The target is the hydrolase TatD from Pseudomonadota.

Target sequence: MIVYDAHCHLEAVRQINSPRPLAVAAVNLQDIIKLDKYRQQNNLAKIGIGIHPWFIDPEVELINYQQQLIAIIETYQPDFIGECGLDYNKPHFEYQQLLCELHCKLAQHYQLPIIFHCVRAYNQLLQIIARYPTLKGMLHGFNSNSEMARQLTKKNISLGIGSLVTNPNTQIYKSVAKLPLEFILVESDSPFMPMTGQEYSTPDDCLTYATAIANQQQKTQQEITCRVNANWIKLFS

Starting nanobody (VHH), numbered sequentially along the chain: QVQLVESGGGLVQPGRSLRLSCAASGYTKSFIYSAWYRQAPGKQRELVASILDEDLALYADSVKGRFTISRDNGKNTVYLQMNSLKPEDTAVYYCNVPFLNYWGQGTQVTVSS

The predicted pose of the binder on its target:
Amino acid sequence: MIVYDAHCHLEAVRQINSPRPLAVAAVNLQDIIKLDKYRQQNNLAKIGIGIHPWFIDPEVELINYQQQLIAIIETYQPDFIGECGLDYNKPHFEYQQLLCELHCKLAQHYQLPIIFHCVRAYNQLLQIIARYPTLKGMLHGFNSNSEMARQLTKKNISLGIGSLVTNPNTQIYKSVAKLPLEFILVESDSPFMPMTGQEYSTPDDCLTYATAIANQQQKTQQEITCRVNANWIKLFS
Amino acid sequence: QVQLVESGGGLVQPGRSLRLSCAASGYTKSFIYSAWYRQAPGKQRELVASILDEDLALYADSVKGRFTISRDNGKNTVYLQMNSLKPEDTAVYYCNVPFLNYWGQGTQVTVSS
């Protein structure tokens, strides 16, 4: 069975044993050329453009980031906005919020799905998203309780579930049984976020994560795979 | 063929105001994204203000709070209201629509006592 990958990075595409629909996110604007080339060579790929909060250049003014993003969107026609968002552990958190809001504005304007990074900033992210009622998207790496999931899904933000669902000590392991299936997506975040004992992750690992979800939801692997793949198509098509 | 014509420049004293206009012709749709740039002698052209649709306006730090970009899609016209002008605002001002790679002749703004 093939599970579609809702979030990975360009390095992942070199280590796929079973080809699949996958969403490949940028972390900076320079990624677009390589991503577009990859998409031209692989009709299963969706590509995204965004400024990940780890890669903000604080010397670039917001107006210049807007111009660069618009120029890239108009030239390359990416399939989604992302990866972007908030990371409280990283510098320039106020500027992160301005850029995150810029990505939301562009995603709503261009009617593109948006893929969020969010670390220790769920409340700030929800406040931003509330101003953009027609957004659809995904929070990648979801690792919180069912109440936070409810708040995100009410705003049409799906939940990206990766390797942490296999670890009994995580919030997502404890909450996944209660999550709404119509908002669940599976992701590798490849090459990052490997399972315990692995050096790196691959998109092929998504089957293991879907199996863990199936066990927790008391459903078959086939049922979960069909549902998460349908959710992937709905978000990225 | 798209043409962009800037107007409204002139010589003014510091602290005064000017309103620039950019008229577009040959464009069959409303502007989605419009921008004002300026180029002072011996300097690179810099982005000053931009607007996406009618409500998503951004400004360079050097003009924030003093300049206002707006547009009238019914007239295919973009405006730049420039208040509290300073000598460092002296430049040729251009409007631009990305992806068309068209630049008009610009309009000269000179701020001098």

All structures and binding effects here are model predictions, and experiments might show something different.

## Mutant 1: position 59

The first edit was Tyr59→Gln in the binder's CDR2, where the tyrosine only grazed the target's Glu61 and Ile63. In the prediction, this rendered the binder far stickier toward the target.

Gln59 itself just brushed Ile63, but contacts appeared elsewhere. The binder's Tyr37 hydrogen-bonded to target Gln67, its Leu52 packed against target Tyr110, and its Asp55 made a backbone hydrogen bond with target Lys105. Removing a bulky ring may have let the whole binding face settle more closely. The mutant became the working design.

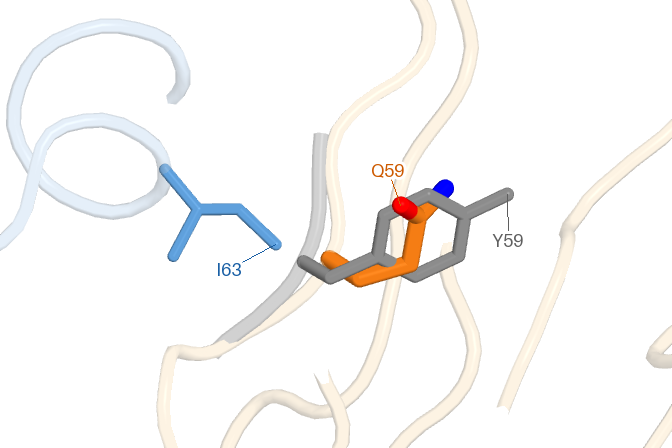
Tyr59→Gln beside target Ile63, with the old side chain in gray, the new one in orange and the target in blue. The close-ups each come from a single predicted structure, whose polar contacts are dashed; only those that persist from model to model count as bonds in the text.

## Mutant 2: positions 35, 53, 56 and 58

This mutant combined Ala35→Ser, Asp53→Phe, Leu56→Arg and Leu58→Gln. On the target, Ala35 had skimmed Gln67 and Asp53 had hydrogen-bonded to His109. Leu56 had rested against Gln66, Lys105, Leu106 and His109, and Leu58 against Leu62, Ile63 and Gln66. Applied to the working design, the edits were predicted to strongly disfavor binding.

The mutant could not be placed on the target with confidence and was dropped. Plausibly, polar replacements for two leucines spoiled the hydrophobic packing, with Arg56 also bringing positive charge near target Lys105, but no single edit could be blamed.

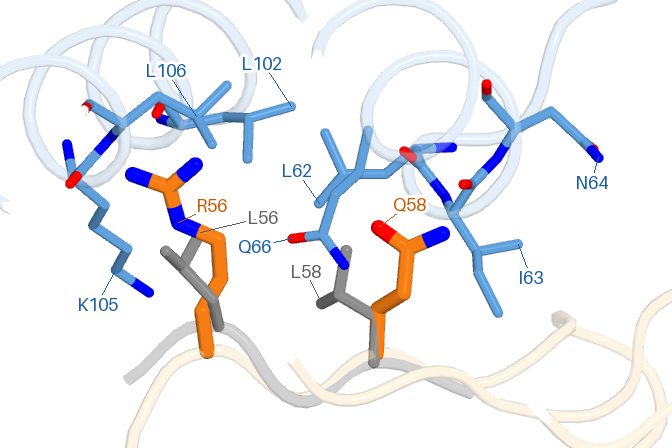
Leu56→Arg and Leu58→Gln, laid onto the earlier design's pose near target Leu62, Ile63, Gln66, Lys105 and Leu106.

## Mutant 3: positions 32, 53, 59 and 99

Next came Ile32→Lys, Asp53→Ser, Gln59→Tyr and Phe99→Leu. Ile32 had no stable contact, Asp53 bonded to target His109, and Gln59 and Phe99 lightly touched target Ile63 and Glu74, respectively. Computed against the working design, the outcome was strongly negative for binding.

Leu99 packed against target Ile70, Ala71 and Glu74, but Lys32 found no partner, Ser53 only grazed His109, and Tyr59 still just brushed Ile63. The binder's Asp55 lost its backbone hydrogen bond. The restored tyrosine was a natural suspect, since it undid the first gain. None of the edits was kept.

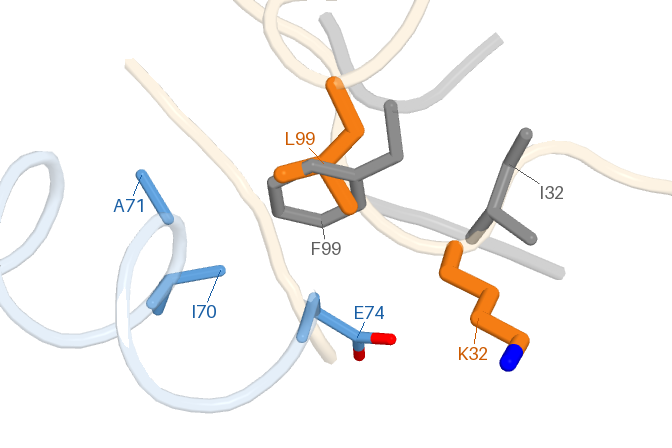
Phe99→Leu and Ile32→Lys, with target Ile70, Ala71 and Glu74.

## Mutant 4: position 58

Leu58→Val shortened the CDR2 side chain that lay against the target's Leu62, Ile63 and Gln66. Predicted binding worsened.

Val58 reached only Ile63, and the binder's Ser50 lost its own packing against that residue. Valine is hydrophobic too, but was probably too short to cover this patch. Leucine stayed.

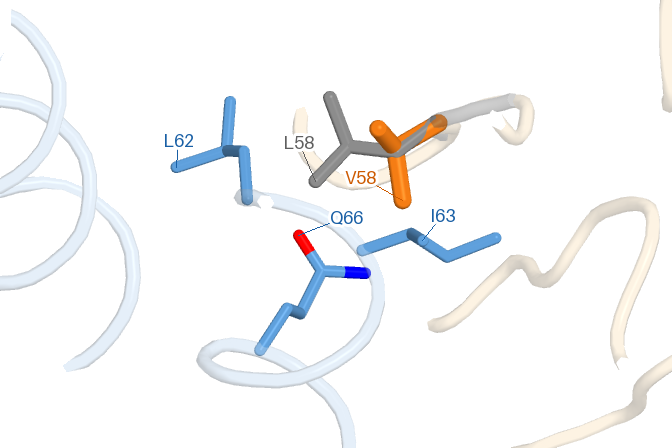
Leu58→Val, with target Leu62, Ile63 and Gln66.

## Mutant 5: position 59

Gln59→Trp put a large ring system where glutamine had made only glancing contact with target Ile63. According to the prediction, this mutant bound far worse than the working design.

No reliable pose emerged, leaving no contacts to inspect. Together with the tyrosine results, this suggested that the position tolerated bulky aromatics poorly. Glutamine was retained.

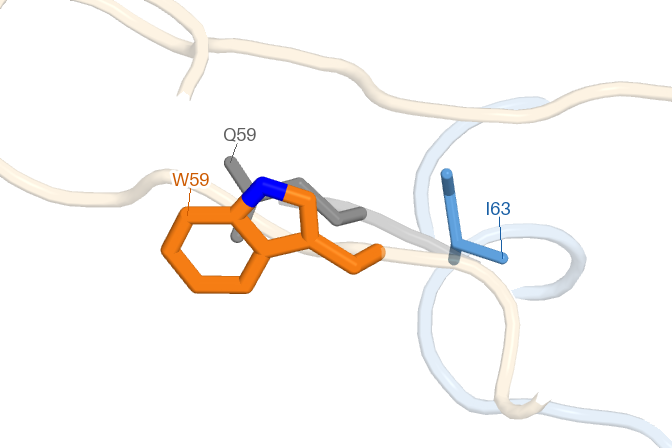
Gln59→Trp beside target Ile63.

## Mutant 6: position 99

Phe99→Leu was now tried alone in CDR3, where the phenylalanine had scarcely reached target Glu74. The edit rendered the modelled binder stickier toward the target.

Leu99 packed against both Ala71 and Glu74. A smaller, branched side chain may have fitted this helix surface better than a flat ring. An edit from an unsuccessful combination had thus proved useful alone, and it entered the working design.

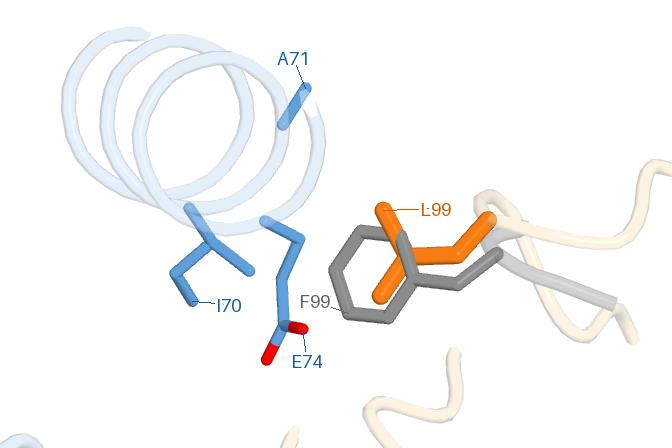
Phe99→Leu, with target Ile70, Ala71 and Glu74.

## Mutant 7: position 29

Lys29→Arg exchanged one positive side chain for another in CDR1, where the lysine had faint contact with target Glu74. Applied to the working design, it was predicted to be about neutral for binding.

Arg29 held no lasting contact, suggesting that this position contributed little. The edit was not adopted.

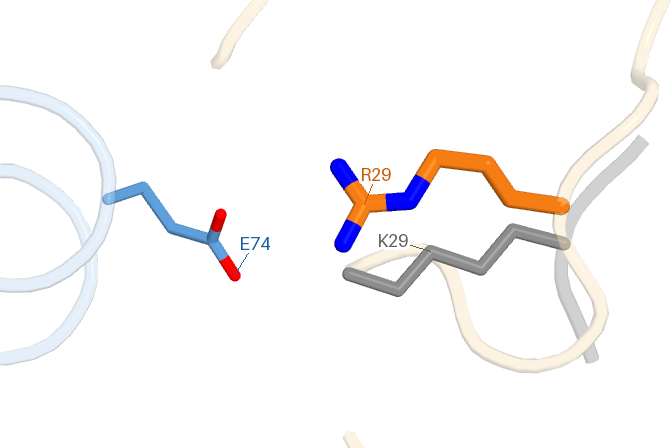
Lys29→Arg, with target Glu74.

## Mutant 8: position 53

Asp53→Ser removed a CDR2 carboxylate from a residue that hydrogen-bonded to and packed against target His109. Computed against the working design, the outcome was essentially flat for binding.

Ser53 only skimmed His109, so the hydrogen bond appeared dispensable. Such bonds can be worth little when water competes for both partners. The working design was unchanged.

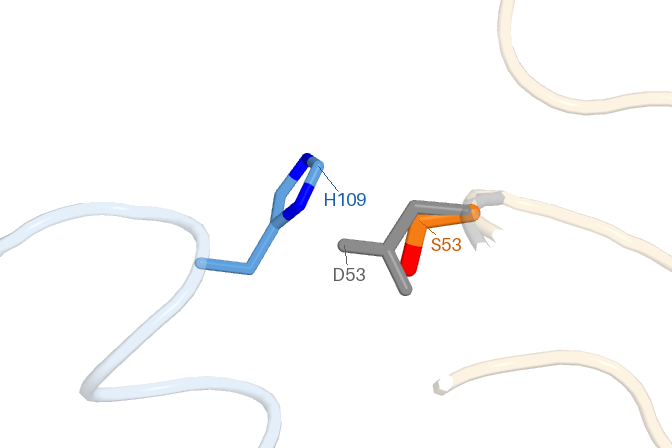
Asp53→Ser beside target His109.

## Mutant 9: positions 29, 31, 59 and 100

This mutant carried Lys29→Arg, Phe31→Met, Gln59→Tyr and Leu100→Lys. On the target, Lys29 had grazed Glu74, Phe31 had leaned on His109 and Gln59 had brushed Ile63, while Leu100 had no regular partner. Predicted binding worsened sharply.

Arg29, Met31 and Lys100 made no stable contacts, and Tyr59 stayed marginal. The binder's Leu47 gained packing against target Gln67, but its Asp55 again lost the bond with target Lys105. That loss had now accompanied both returns to tyrosine, although removing the Phe31 ring may also have hurt. The mutant was discarded.

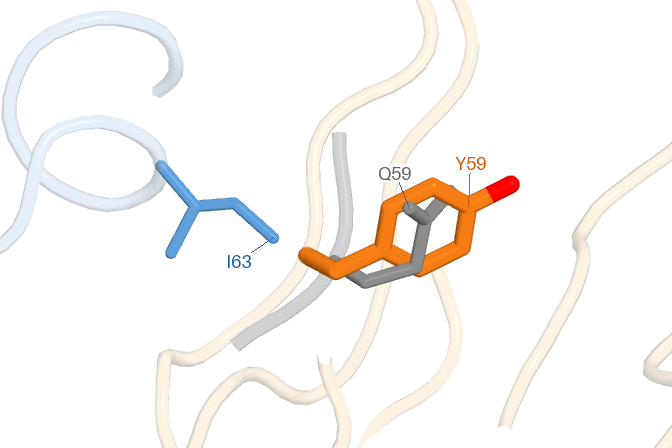
Gln59→Tyr beside target Ile63.

## Mutant 10: position 101

Asn101→Asp added negative charge at a CDR3 position with no consistent target contact. According to the prediction, the mutant bound about as well as the working design.

Asp101 also stayed clear of the target, which probably explained the lack of effect. It was not carried forward.

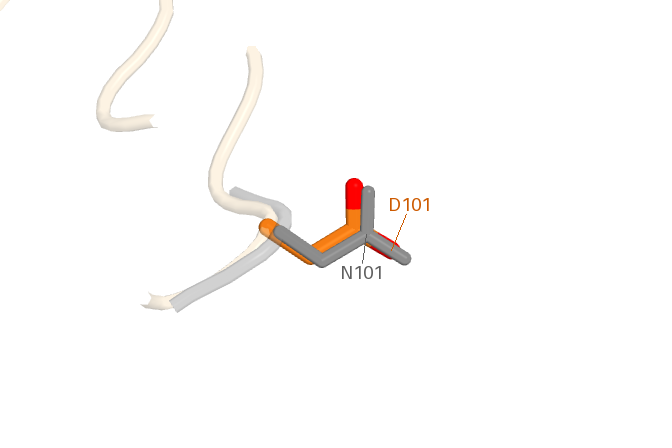
Asn101→Asp, with no target residue close enough to draw.

## Mutant 11: position 32

Ile32→Lys was tried alone, replacing a CDR1 residue that had no steady partner in the working design. The edit left the modelled binder hardly more or less sticky toward the target.

Lys32 found no partner either, so its charge apparently went unused. Isoleucine remained.

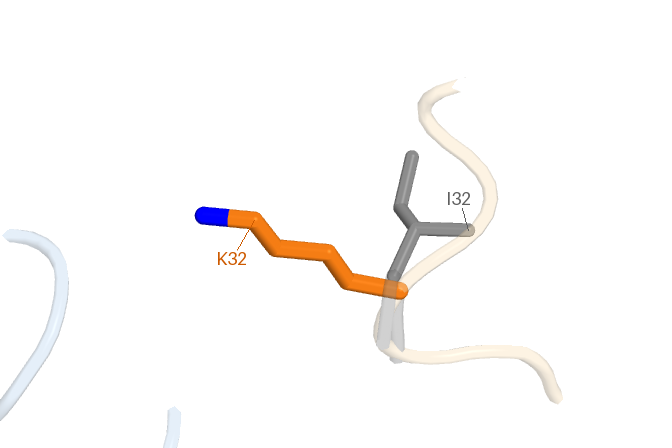
Ile32→Lys, with no target residue near enough to show.

## Mutant 12: positions 32, 34, 53 and 100

Here Ile32→Lys was combined with Ser34→Val, Asp53→Ser and Leu100→Lys. Of the old residues, only Asp53 had engaged the target steadily, at His109. Applied to the working design, the set was predicted to favor binding.

Lys32 now formed a salt bridge with target Glu74. Ser53 grazed His109, and Val34 and Lys100 made no lasting contact. The bridge was a plausible source of the gain, but Lys32 and Ser53 had each been neutral alone. The accompanying edits may have helped position the lysine, so credit belonged to the combination. All four entered the working design.

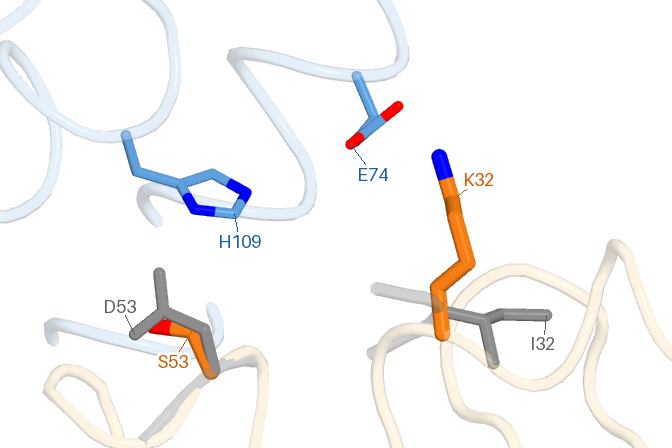
Asp53→Ser and Ile32→Lys, with target His109 and Glu74.

## Mutant 13: position 98

Pro98→Tyr replaced a CDR3 proline that lightly touched target Gln67. Computed against the working design, the outcome was negative for binding.

Tyr98 packed against Gln67 and Ala71, so the contacts did not explain the decline. Proline restricts the backbone and may have helped hold the loop in shape. It was kept.

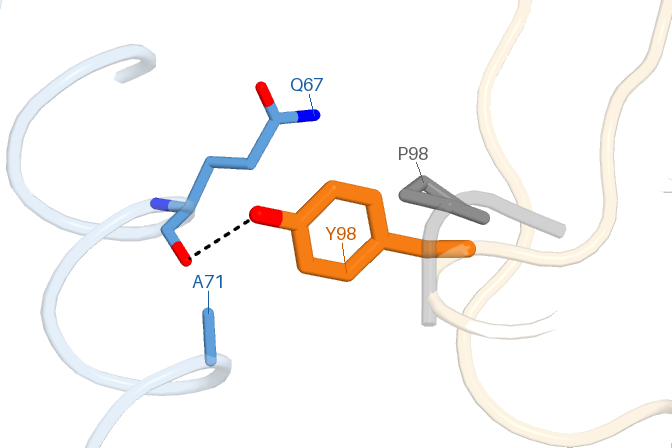
Pro98→Tyr, with target Gln67 and Ala71.

## Mutant 14: positions 32, 52, 59 and 99

The edits were Lys32→His, Leu52→Thr, Gln59→Thr and Leu99→Lys. On the target, Lys32 had paired with Glu74, and Leu52 had packed against Ile70, His109 and Tyr110. Gln59 had brushed Ile63, and Leu99 had covered Ala71 and Glu74. In the prediction, these edits rendered the binder far less sticky.

His32 lay against His109 instead of bridging to Glu74. Thr52 merely skimmed Gln66 and Ile70, Thr59 grazed Ile63, and Lys99 hardly reached Glu74 despite its opposite charge. The binder's Leu47 and Glu54 gained packing, but its Tyr37 and Asp55 lost their hydrogen bonds and its Leu56 left target His109. Several anchors seemed to have weakened together, and the mutant was dropped.

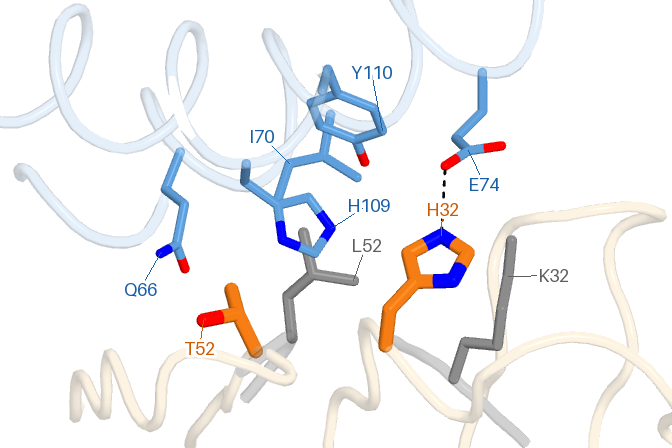
Leu52→Thr and Lys32→His, with target Gln66, Ile70, Glu74, His109 and Tyr110.

## Mutant 15: positions 33, 50, 52 and 55

This mutant joined Tyr33→Ser, Ser50→Lys, Leu52→His and Asp55→Gln. Tyr33 had lain against target Gln67 and Ile70, and Leu52 against Ile70, His109 and Tyr110. Ser50 had hydrogen-bonded to target Gln66, and Asp55 had its backbone bond with target Lys105. Predicted binding worsened greatly.

No trustworthy pose was found. Losing two side chains that covered Ile70, while putting a long lysine in a small serine's place, may have disrupted the fit. The working design stood.

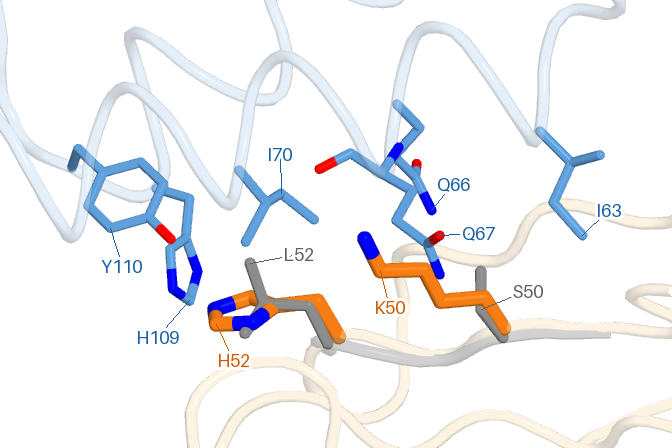
Leu52→His and Ser50→Lys, laid onto the earlier design's pose near target Gln66, Ile70, His109 and Tyr110.

## Mutant 16: positions 33, 55, 58 and 99

These edits were Tyr33→Glu, Asp55→Glu, Leu58→Met and Leu99→Tyr. On the target, Tyr33 had contacted Gln67 and Ile70, and Asp55 had bonded to Lys105. Leu58 had covered Leu62, Ile63 and Gln66, and Leu99 had rested on Ala71 and Glu74. According to the prediction, the mutant bound far worse than the working design.

Met58 and Tyr99 kept their predecessors' partners. Glu33 retained only Ile70, while Glu55 lost the hydrogen bond and just grazed target Lys105, Gln108 and Tyr132. Those losses, with a charge now beside hydrophobic Ile70, were likely contributors, though none was isolated. The edits were not kept.

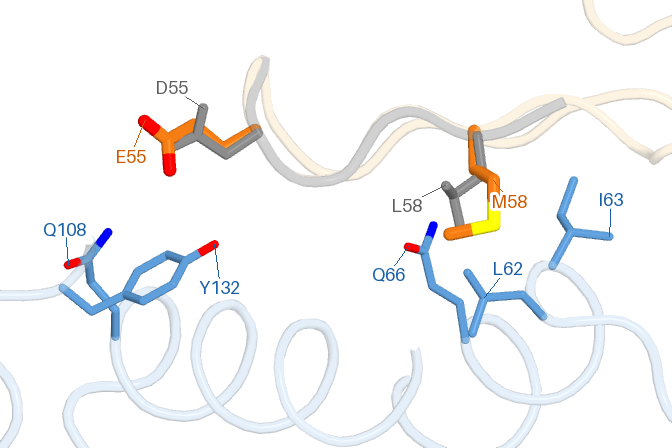
Leu58→Met and Asp55→Glu, with target Leu62, Ile63, Gln66, Gln108 and Tyr132.

## The resulting design

Mutant 12 was the best overall, carrying Ile32→Lys, Ser34→Val, Asp53→Ser, Tyr59→Gln, Phe99→Leu and Leu100→Lys. It had a confidently modelled interface and was predicted to bind far better than the starting nanobody.

Final sequence: QVQLVESGGGLVQPGRSLRLSCAASGYTKSFKYVAWYRQAPGKQRELVASILSEDLALQADSVKGRFTISRDNGKNTVYLQMNSLKPEDTAVYYCNVPLKNYWGQGTQVTVSS

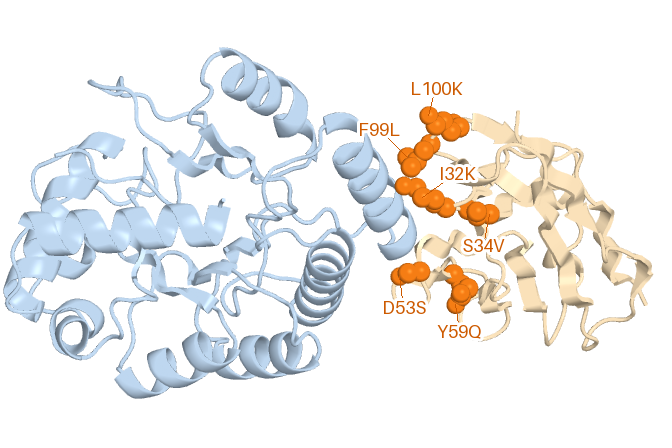
The final complex, with the target in pale blue, the binder in pale orange and the side chains that differ from the start as orange spheres.

## What this target wants

The predictions favored hydrophobic coverage of two helical stretches of the target, Leu62 to Glu74 and Leu102 to Tyr110. The binder's Leu52 and Leu56 spanned both, while its Leu47 and Leu58 covered the Ile63 end and its Tyr33 lay over Gln67 and Ile70. Position 58 needed more reach than valine offered, and position 99 did better with leucine than phenylalanine against Ala71 and Glu74.

Polar contacts completed the favored interface: binder Tyr37 to target Gln67, Ser50 to Gln66, backbone bonds from Asp55 to Lys105 and from Asp61 to Glu61, and a Lys32 salt bridge to Glu74 that appeared only alongside other edits. The Asp53 hydrogen bond was expendable, and conservative edits at binder positions 29 and 101 mattered little.

The predictions also favored glutamine at binder position 59 and proline at 98, although both scarcely touched the target. They argued against bulky aromatics at those two positions, and against combinations that swapped the packing leucines or Tyr33 for polar or charged residues.